# Reshaping a nanobody against a DUF2922 protein

The surface covered by this nanobody combined one face of a helix, neighbouring strand residues and a short loop, mixing hydrophobic side chains with a few acidic and polar ones. It belonged to a DUF2922 domain-containing protein from Cerasibacillus.

Target sequence: MKNLELKFKNVDGKIVTLSLEEPIEPIDPAEVNQVMEDIIAADAFTSKGGGLVEKYSAQITERYVQQIELT

Starting nanobody: QVQLQESGGGLVQAGGSLRLSCAASGSSSIIKNMGWYRQAPGKQREFVAISVHSLLNYAGSVKGRFTISRDNAKNTVYLQMNSLEPEDTAVYYCNVVLNGVHYWGQGTQVTVSA

A model of the two together, with the target as the first chain:
């Protein structure tokens, strides 16, 4: 399962992550940039350290699980 | 410019439910950011719920009682309000953010009696 993680700085300068499951690929960086700008402009995603004010980074994360058979 | 039309407000007793609707017109593209704010008498407008693309957020005071949803084909956002309390009494405003600009509707009155 892949997640698109959108990372922002809040007013206090702390990193806040919003995550979207199963992003449509291939990832268009311009579309991701626009989504992040829309989130900031909405000014409706608050955090303990204030609203989201700056894009920090975006990344795809993926979790793989290998079952280990126990006897 | 974007024009917003709210509907669904009214008078309801505590514990009741209402569903608000807001239709956006005047844009040829699908509006990605739609939400709800409210303003009680003598208070500043406060955030209630928003949908930005597929991300949802709620004010803590309404989380678990209110549900935002969208119909992208109609550029319409809904707010299902359950378990209403007198403290939810306010004018509810639809909000759209397009190109960094906030657009607001005229508001719809919600009154919750004890």
């Amino acid at each position: 399962m892949k997640n698109l993680e959108l990372k922002f700085k809040n007013v206090d300068g702390k990193i806040v992550t919003l995550s979207l499951e199963e992003p449509i690929e291939p990832i268009d960086p311009a579309e991701v940039n626009q989504v992040m700008e829309d989130i900031i402009a909405a000014d409706a995603f608050t955090s303990k350290g204030g609203g989201l004010v700056e894009k920090y980074s975006a990344q795809i994360t993926e979790r793989y699980v290998q079952q280990i058979e126990l006897t | 410019q974007v024009q917003l039309q709210e509907s669904g407000g009214g008078l309801v007793q505590a514990g009741g439910s209402l569903r608000l609707s807001c239709a956006a017109s005047g844009s040829s593209s699908i509006i990605k950011n739609m939400g709800w704010y409210r303003q009680a008498p003598g208070k500043q407008r406060e955030f209630v719920a928003i949908s930005v693309h597929s991300l949802l957020n709620y004010a803590g005071s309404v989380k678990g009682r209110f549900t935002i949803s969208r119909d992208n084909a109609k550029n319409t956002v809904y707010l299902q309000m359950n378990s209403l309390e007198p403290e939810d009494t306010a004018v509810y405003y639809c909000n759209v953010v397009l190109n960094g600009v906030h657009y607001w509707g005229q508001g719809t009155q919600v009154t919750v009696s004890a």

All structures and binding changes here were computed, not measured. Numbering runs sequentially along each chain, without an antibody scheme. Every swap was made in the binder, and "the template" means the best design at that point.

## 1. N57L and H102E

The starting design had no reliable pose, so the partners of N57 (CDR2) and H102 (CDR3) were unknown. All told, the variant was predicted to bind more weakly. It could not be placed either, leaving the loss unexplained.

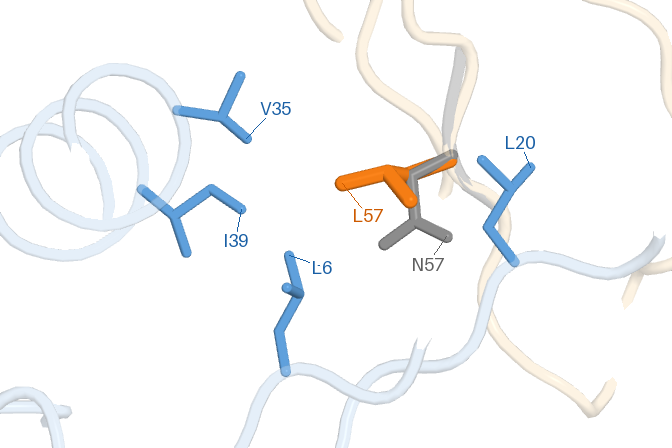
N57L near target L6, L20, V35 and I39, with the old binder laid onto the new pose (old side chain gray, new orange, target residues blue). Dashes in these pictures mark polar contacts in a single prediction; the description keeps to bonds found in a majority of the models.

## 2. V52I and L56Q

These CDR2 swaps enlarged one hydrophobic residue and made another polar, neither with known contacts. The variant roughly matched the template in modelled binding. Its pose remained uncertain, and it was dropped.

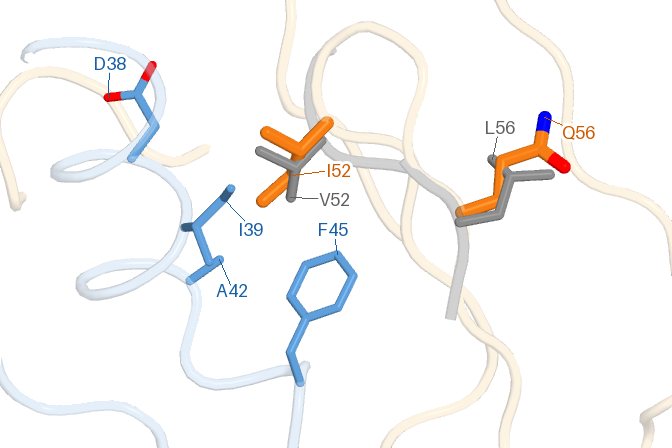
V52I and L56Q, with target D38, I39, A42 and F45.

## 3. S54T and L56I

Two conservative swaps added beta-branching at CDR2 positions without assigned partners. The complex was expected to be about as stable as before. T54 grazed target L20 and I56 found no lasting partner, probably too little contact to matter.

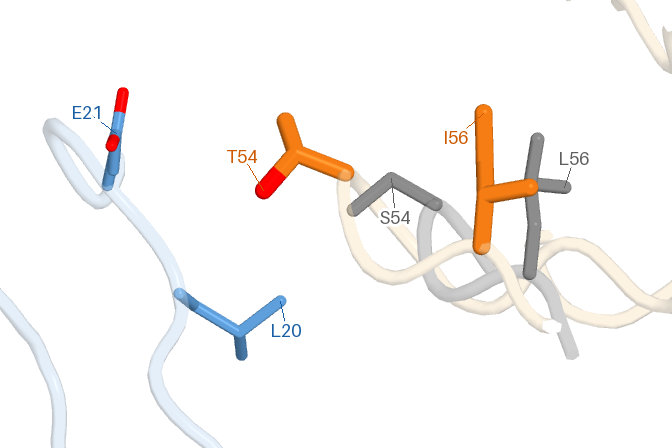
S54T and L56I, with target L20 and E21.

## 4. L56V and H102Y

Still on the unplaced starting design, this step shortened L56 and gave position 102 a larger ring. The swaps left an about equally good binder by prediction. No trustworthy pose emerged.

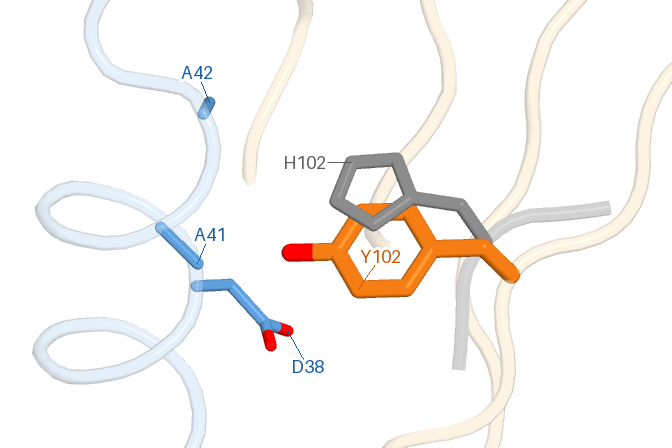
H102Y near target D38, A41 and A42, with the old binder laid onto the new pose.

## 5. K32Y

In CDR1, a flexible, charged lysine with unknown contacts became tyrosine. The result was a gain in predicted affinity. Y32 hydrogen-bonded to target E31 and rested against E31 and V35 on the helix. A ring with a polar tip plausibly suited this boundary between hydrophobic and acidic surface. K32Y entered the template.

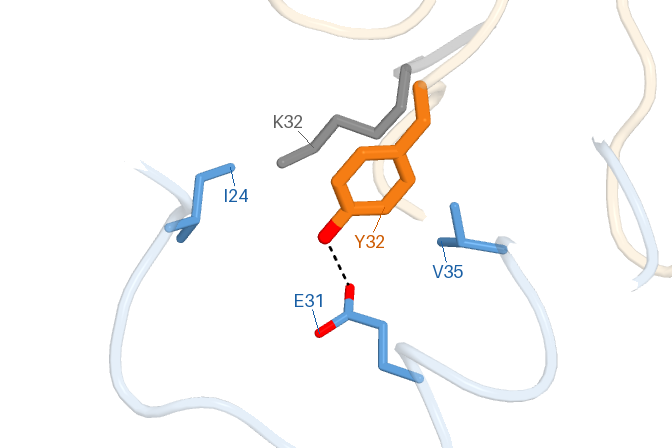
K32Y near target I24, E31 and V35, with the old binder laid onto the new pose.

## 6. S29G and H53G

S29 (CDR1) had no regular partner, while H53 (CDR2) lay against target L20 and hydrogen-bonded to the backbone of target E21 and E22. I'd call this pair a heavy loser for predicted binding. The pose became uncertain, perhaps through losing the histidine's contacts or loosening two loops, though the swaps were not separated here.

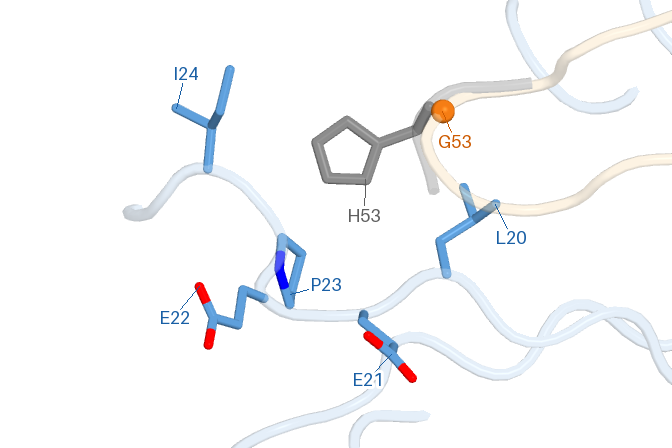
H53G, with target L20, E21, E22, P23 and I24.

## 7. N33S and S54E

N33 (CDR1) only brushed target D38, while S54 sat against target E21 and hydrogen-bonded to its backbone. All told, this variant was predicted to bind far more strongly, and both swaps joined the template.

S33 lightly touched target D38 and A42, and E54 leaned on target L20. Binder H53 moved from target L20 and E21 to V35, binder Y32 added target Q34, and binder V97 added target A41. Binder Y37 lost its hydrogen bond to the target A42 backbone. The gain may have come from settling more closely along the helix, but neither swap could be credited alone.

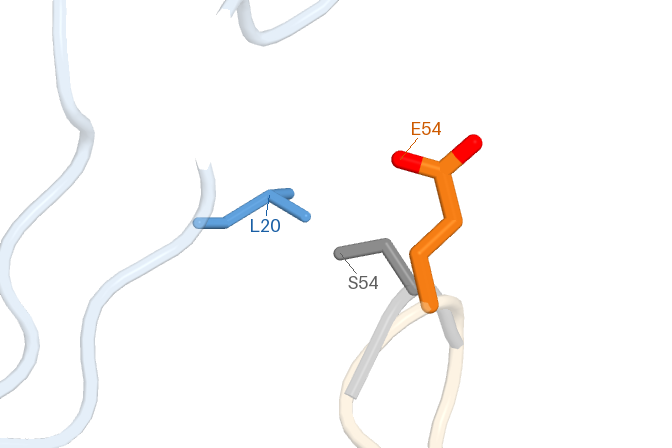
S54E beside target L20, with the old binder laid onto the new pose.

## 8. H53G and L98Q

H53 now rested on target V35, and L98 (CDR3) had no consistent contact. The variant performed about like the template in computed binding and was not kept. Neither new residue engaged the target, and Y32 lost its hydrogen bond to target E31. Possibly in compensation, V52 reached target V35 and D38, and E54 bonded to the target I24 backbone.

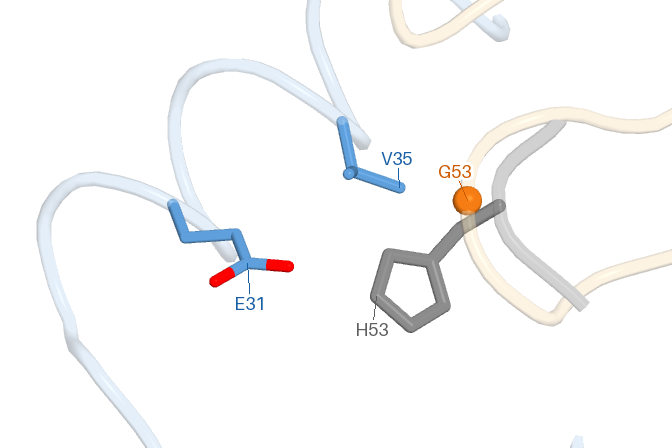
H53G, with target E31 and V35.

## 9. E54I and H102Y

E54 lay against target L20, while H102 contacted target A42 and hydrogen-bonded to the target A41 backbone. With both swaps, the modelled complex was far less stable. Yet I54 still met target L20, Y102 nestled against target A41 and A42 and bonded to both backbones, and binder L55 gained target F45. The contacts did not explain the loss.

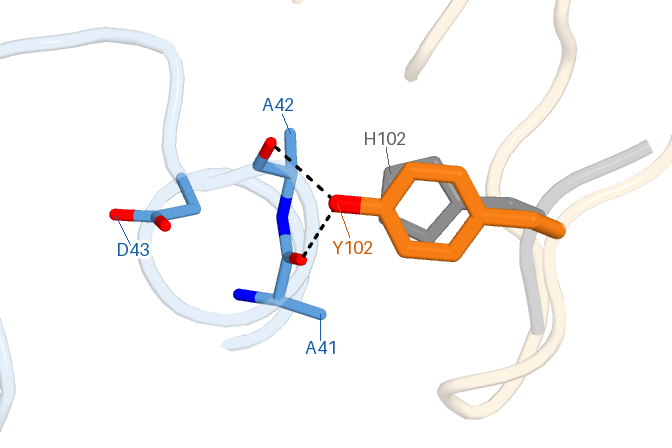
H102Y, with target A41, A42 and D43.

## 10. G100R

G100 in CDR3 just grazed target A41. Swapping in arginine left predicted binding about as good, so the template stayed. R100 formed a salt bridge with target E37 and lay against target A41. The cost of desolvating and ordering a long, charged side chain may have cancelled the benefit.

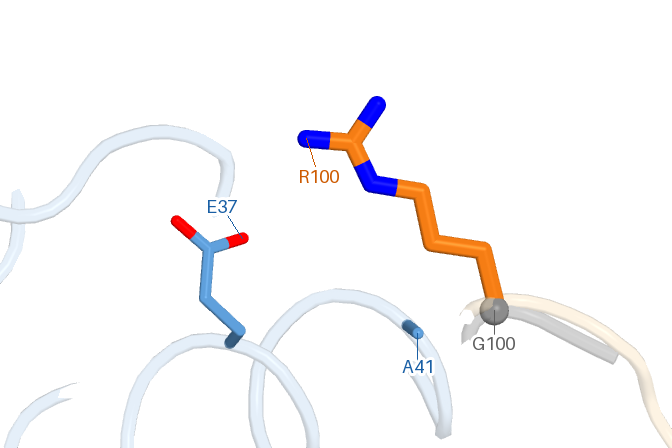
G100R, with target E37 and A41.

## 11. S29G and L98Q

Neither S29 nor L98 held a lasting contact with the target. The pair brought essentially no change in computed affinity. The replacements made no lasting contact either, suggesting that both positions lay outside the working interface.

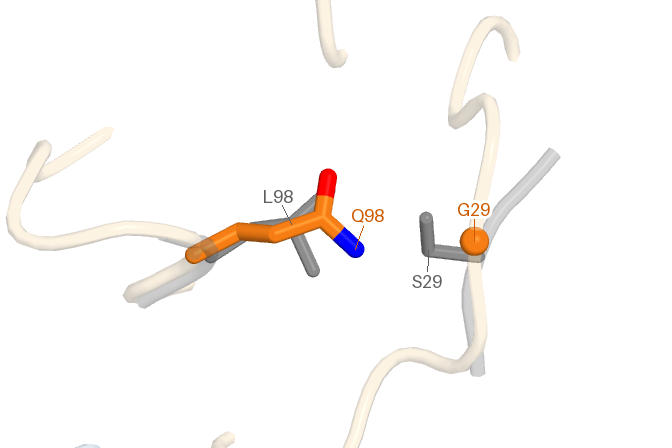
S29G and L98Q, with no target residue close enough to draw.

## 12. H53G

This step removed only the histidine side chain resting on target V35. I'd call it neutral for predicted binding. As in step 8, V52 gained target V35 and D38, E54 bonded to the target I24 backbone, and Y32 lost its bond to target E31. Both swaps from step 6 were thus tolerated separately, so that loss probably depended on the older pose or on combining them.

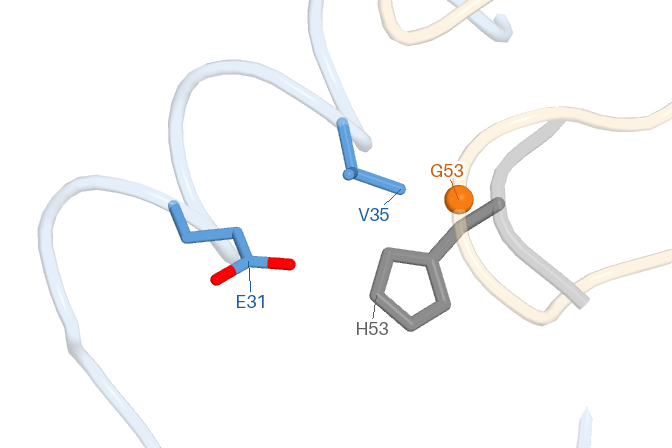
H53G on its own, with target E31 and V35.

## 13. Y32I

Isoleucine replaced the tyrosine that covered target E31, Q34 and V35 and hydrogen-bonded to E31. All told, the variant was predicted to bind far more weakly. I32 met target D38 instead, as did V52, while L55 gained target I39 and E54 left target L20. A short, branched side chain apparently could not span the same stretch of helix.

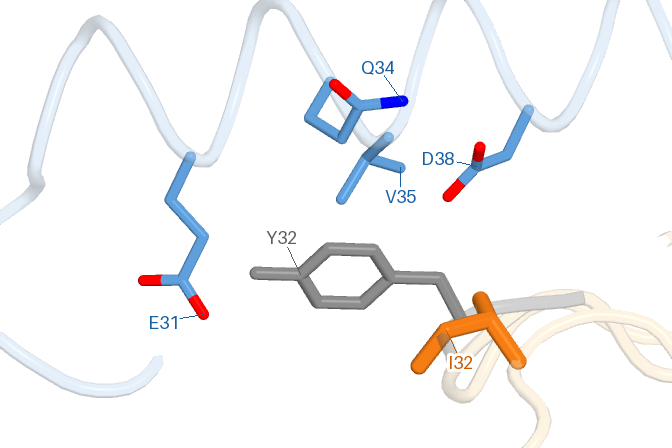
Y32I, with target E31, Q34, V35 and D38.

## 14. S33G and V52A

Both swaps trimmed side chains: S33 had brushed target D38 and A42, and V52 had sat against target I39 and F45. The variant fell far short of the template in modelled binding. It had no dependable pose. Lost hydrophobic packing at position 52 was a plausible cause, though glycine at 33 may have contributed.

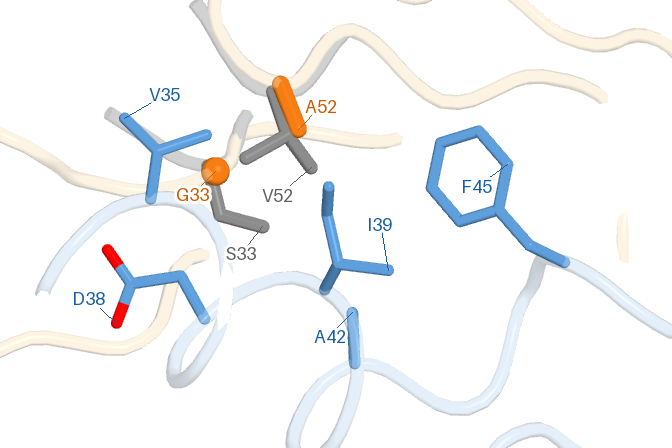
V52A and S33G near target V35, D38, I39, A42 and F45, with the variant laid onto the earlier design's pose.

## 15. Y32W

A larger ring took over tyrosine's seat on target E31, Q34 and V35. The complex was expected to be less stable. W32 kept packing against target E31 and V35 but lost Q34 and the hydrogen bond. H53 bonded to target E31 and L55 reached target L18, seemingly too little to offset a poorer ring fit.

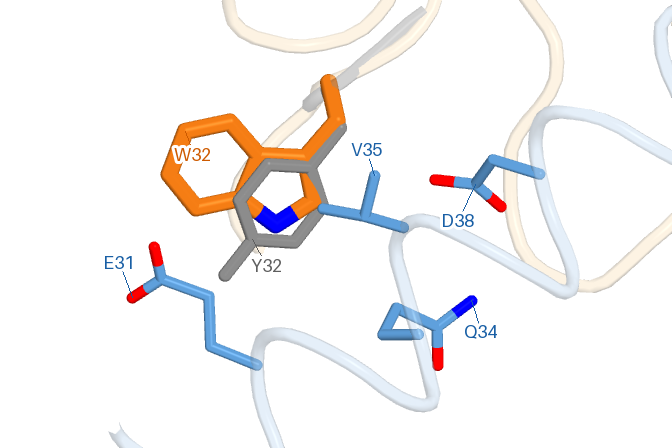
Y32W, with target E31, Q34, V35 and D38.

## 16. Y32E

An acidic side chain replaced the ring lying across target E31, Q34 and V35. The swap left a far weaker binder by prediction. E32 merely skimmed target D38, and E54 lost target L20, although V52 and H53 gained contacts with target D38. Losing the ring and bringing negative charge near target E31 and D38 probably both hurt.

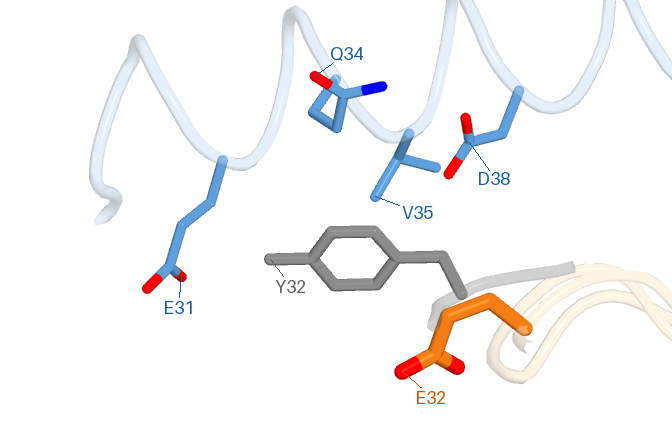
Y32E, with target E31, Q34, V35 and D38.

## 17. Y32F

This swap removed just the hydroxyl from Y32, the hydrogen-bond partner of target E31. The result was a loss in predicted affinity. F32 only grazed target D38, while L55 gained target F45. The hydroxyl may have helped seat the ring, but the hydrogen bond alone was an incomplete explanation, since steps 8 and 12 lost it without penalty.

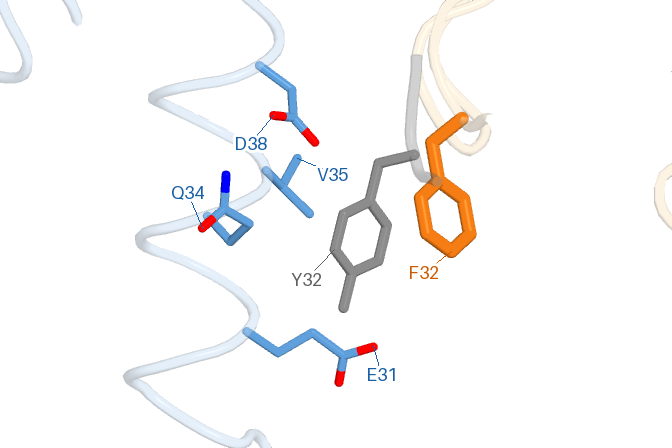
Y32F, with target E31, Q34, V35 and D38.

## The resulting design

The overall best came from step 7 and carried K32Y, N33S and S54E. It was predicted to bind far better than the start, with moderate confidence in the modelled interface.

Final sequence: QVQLQESGGGLVQAGGSLRLSCAASGSSSIIYSMGWYRQAPGKQREFVAISVHELLNYAGSVKGRFTISRDNAKNTVYLQMNSLEPEDTAVYYCNVVLNGVHYWGQGTQVTVSA

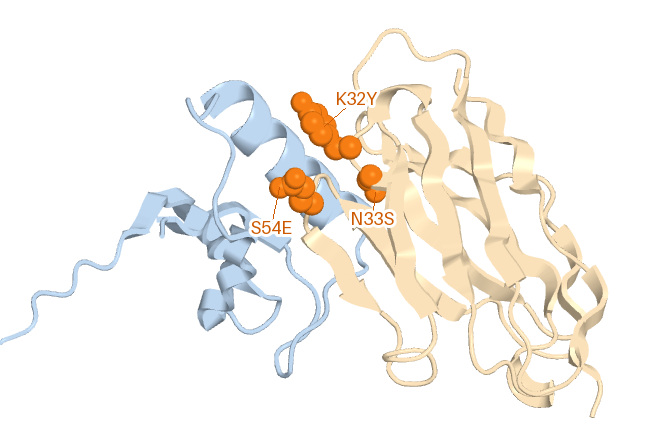
The final complex, with the target pale blue, the binder pale orange and side chains that differ from the start as orange spheres.

## What this target wanted

The predictions favored tyrosine at binder position 32, across target E31, Q34 and V35. Other aromatics did worse, and isoleucine or glutamate much worse. They also favored S33 and E54 as a pair, with serine beside the helix and glutamate against target L20.

Hydrophobic binder residues F47, I50, V52 and V97 together covered target I39, A41, A42, A44 and F45, while polar N57 and H102 hydrogen-bonded to the target backbone at A44 and A41. Support for these positions came only from modelled contacts and, for some, paired swaps.

The predictions argued against trimming positions 33 and 52 together, or combining E54I with H102Y or N57L with H102E. Positions 29, 53, 98 and 100 tolerated the swaps tried on the final template, but even an added salt bridge brought no predicted gain.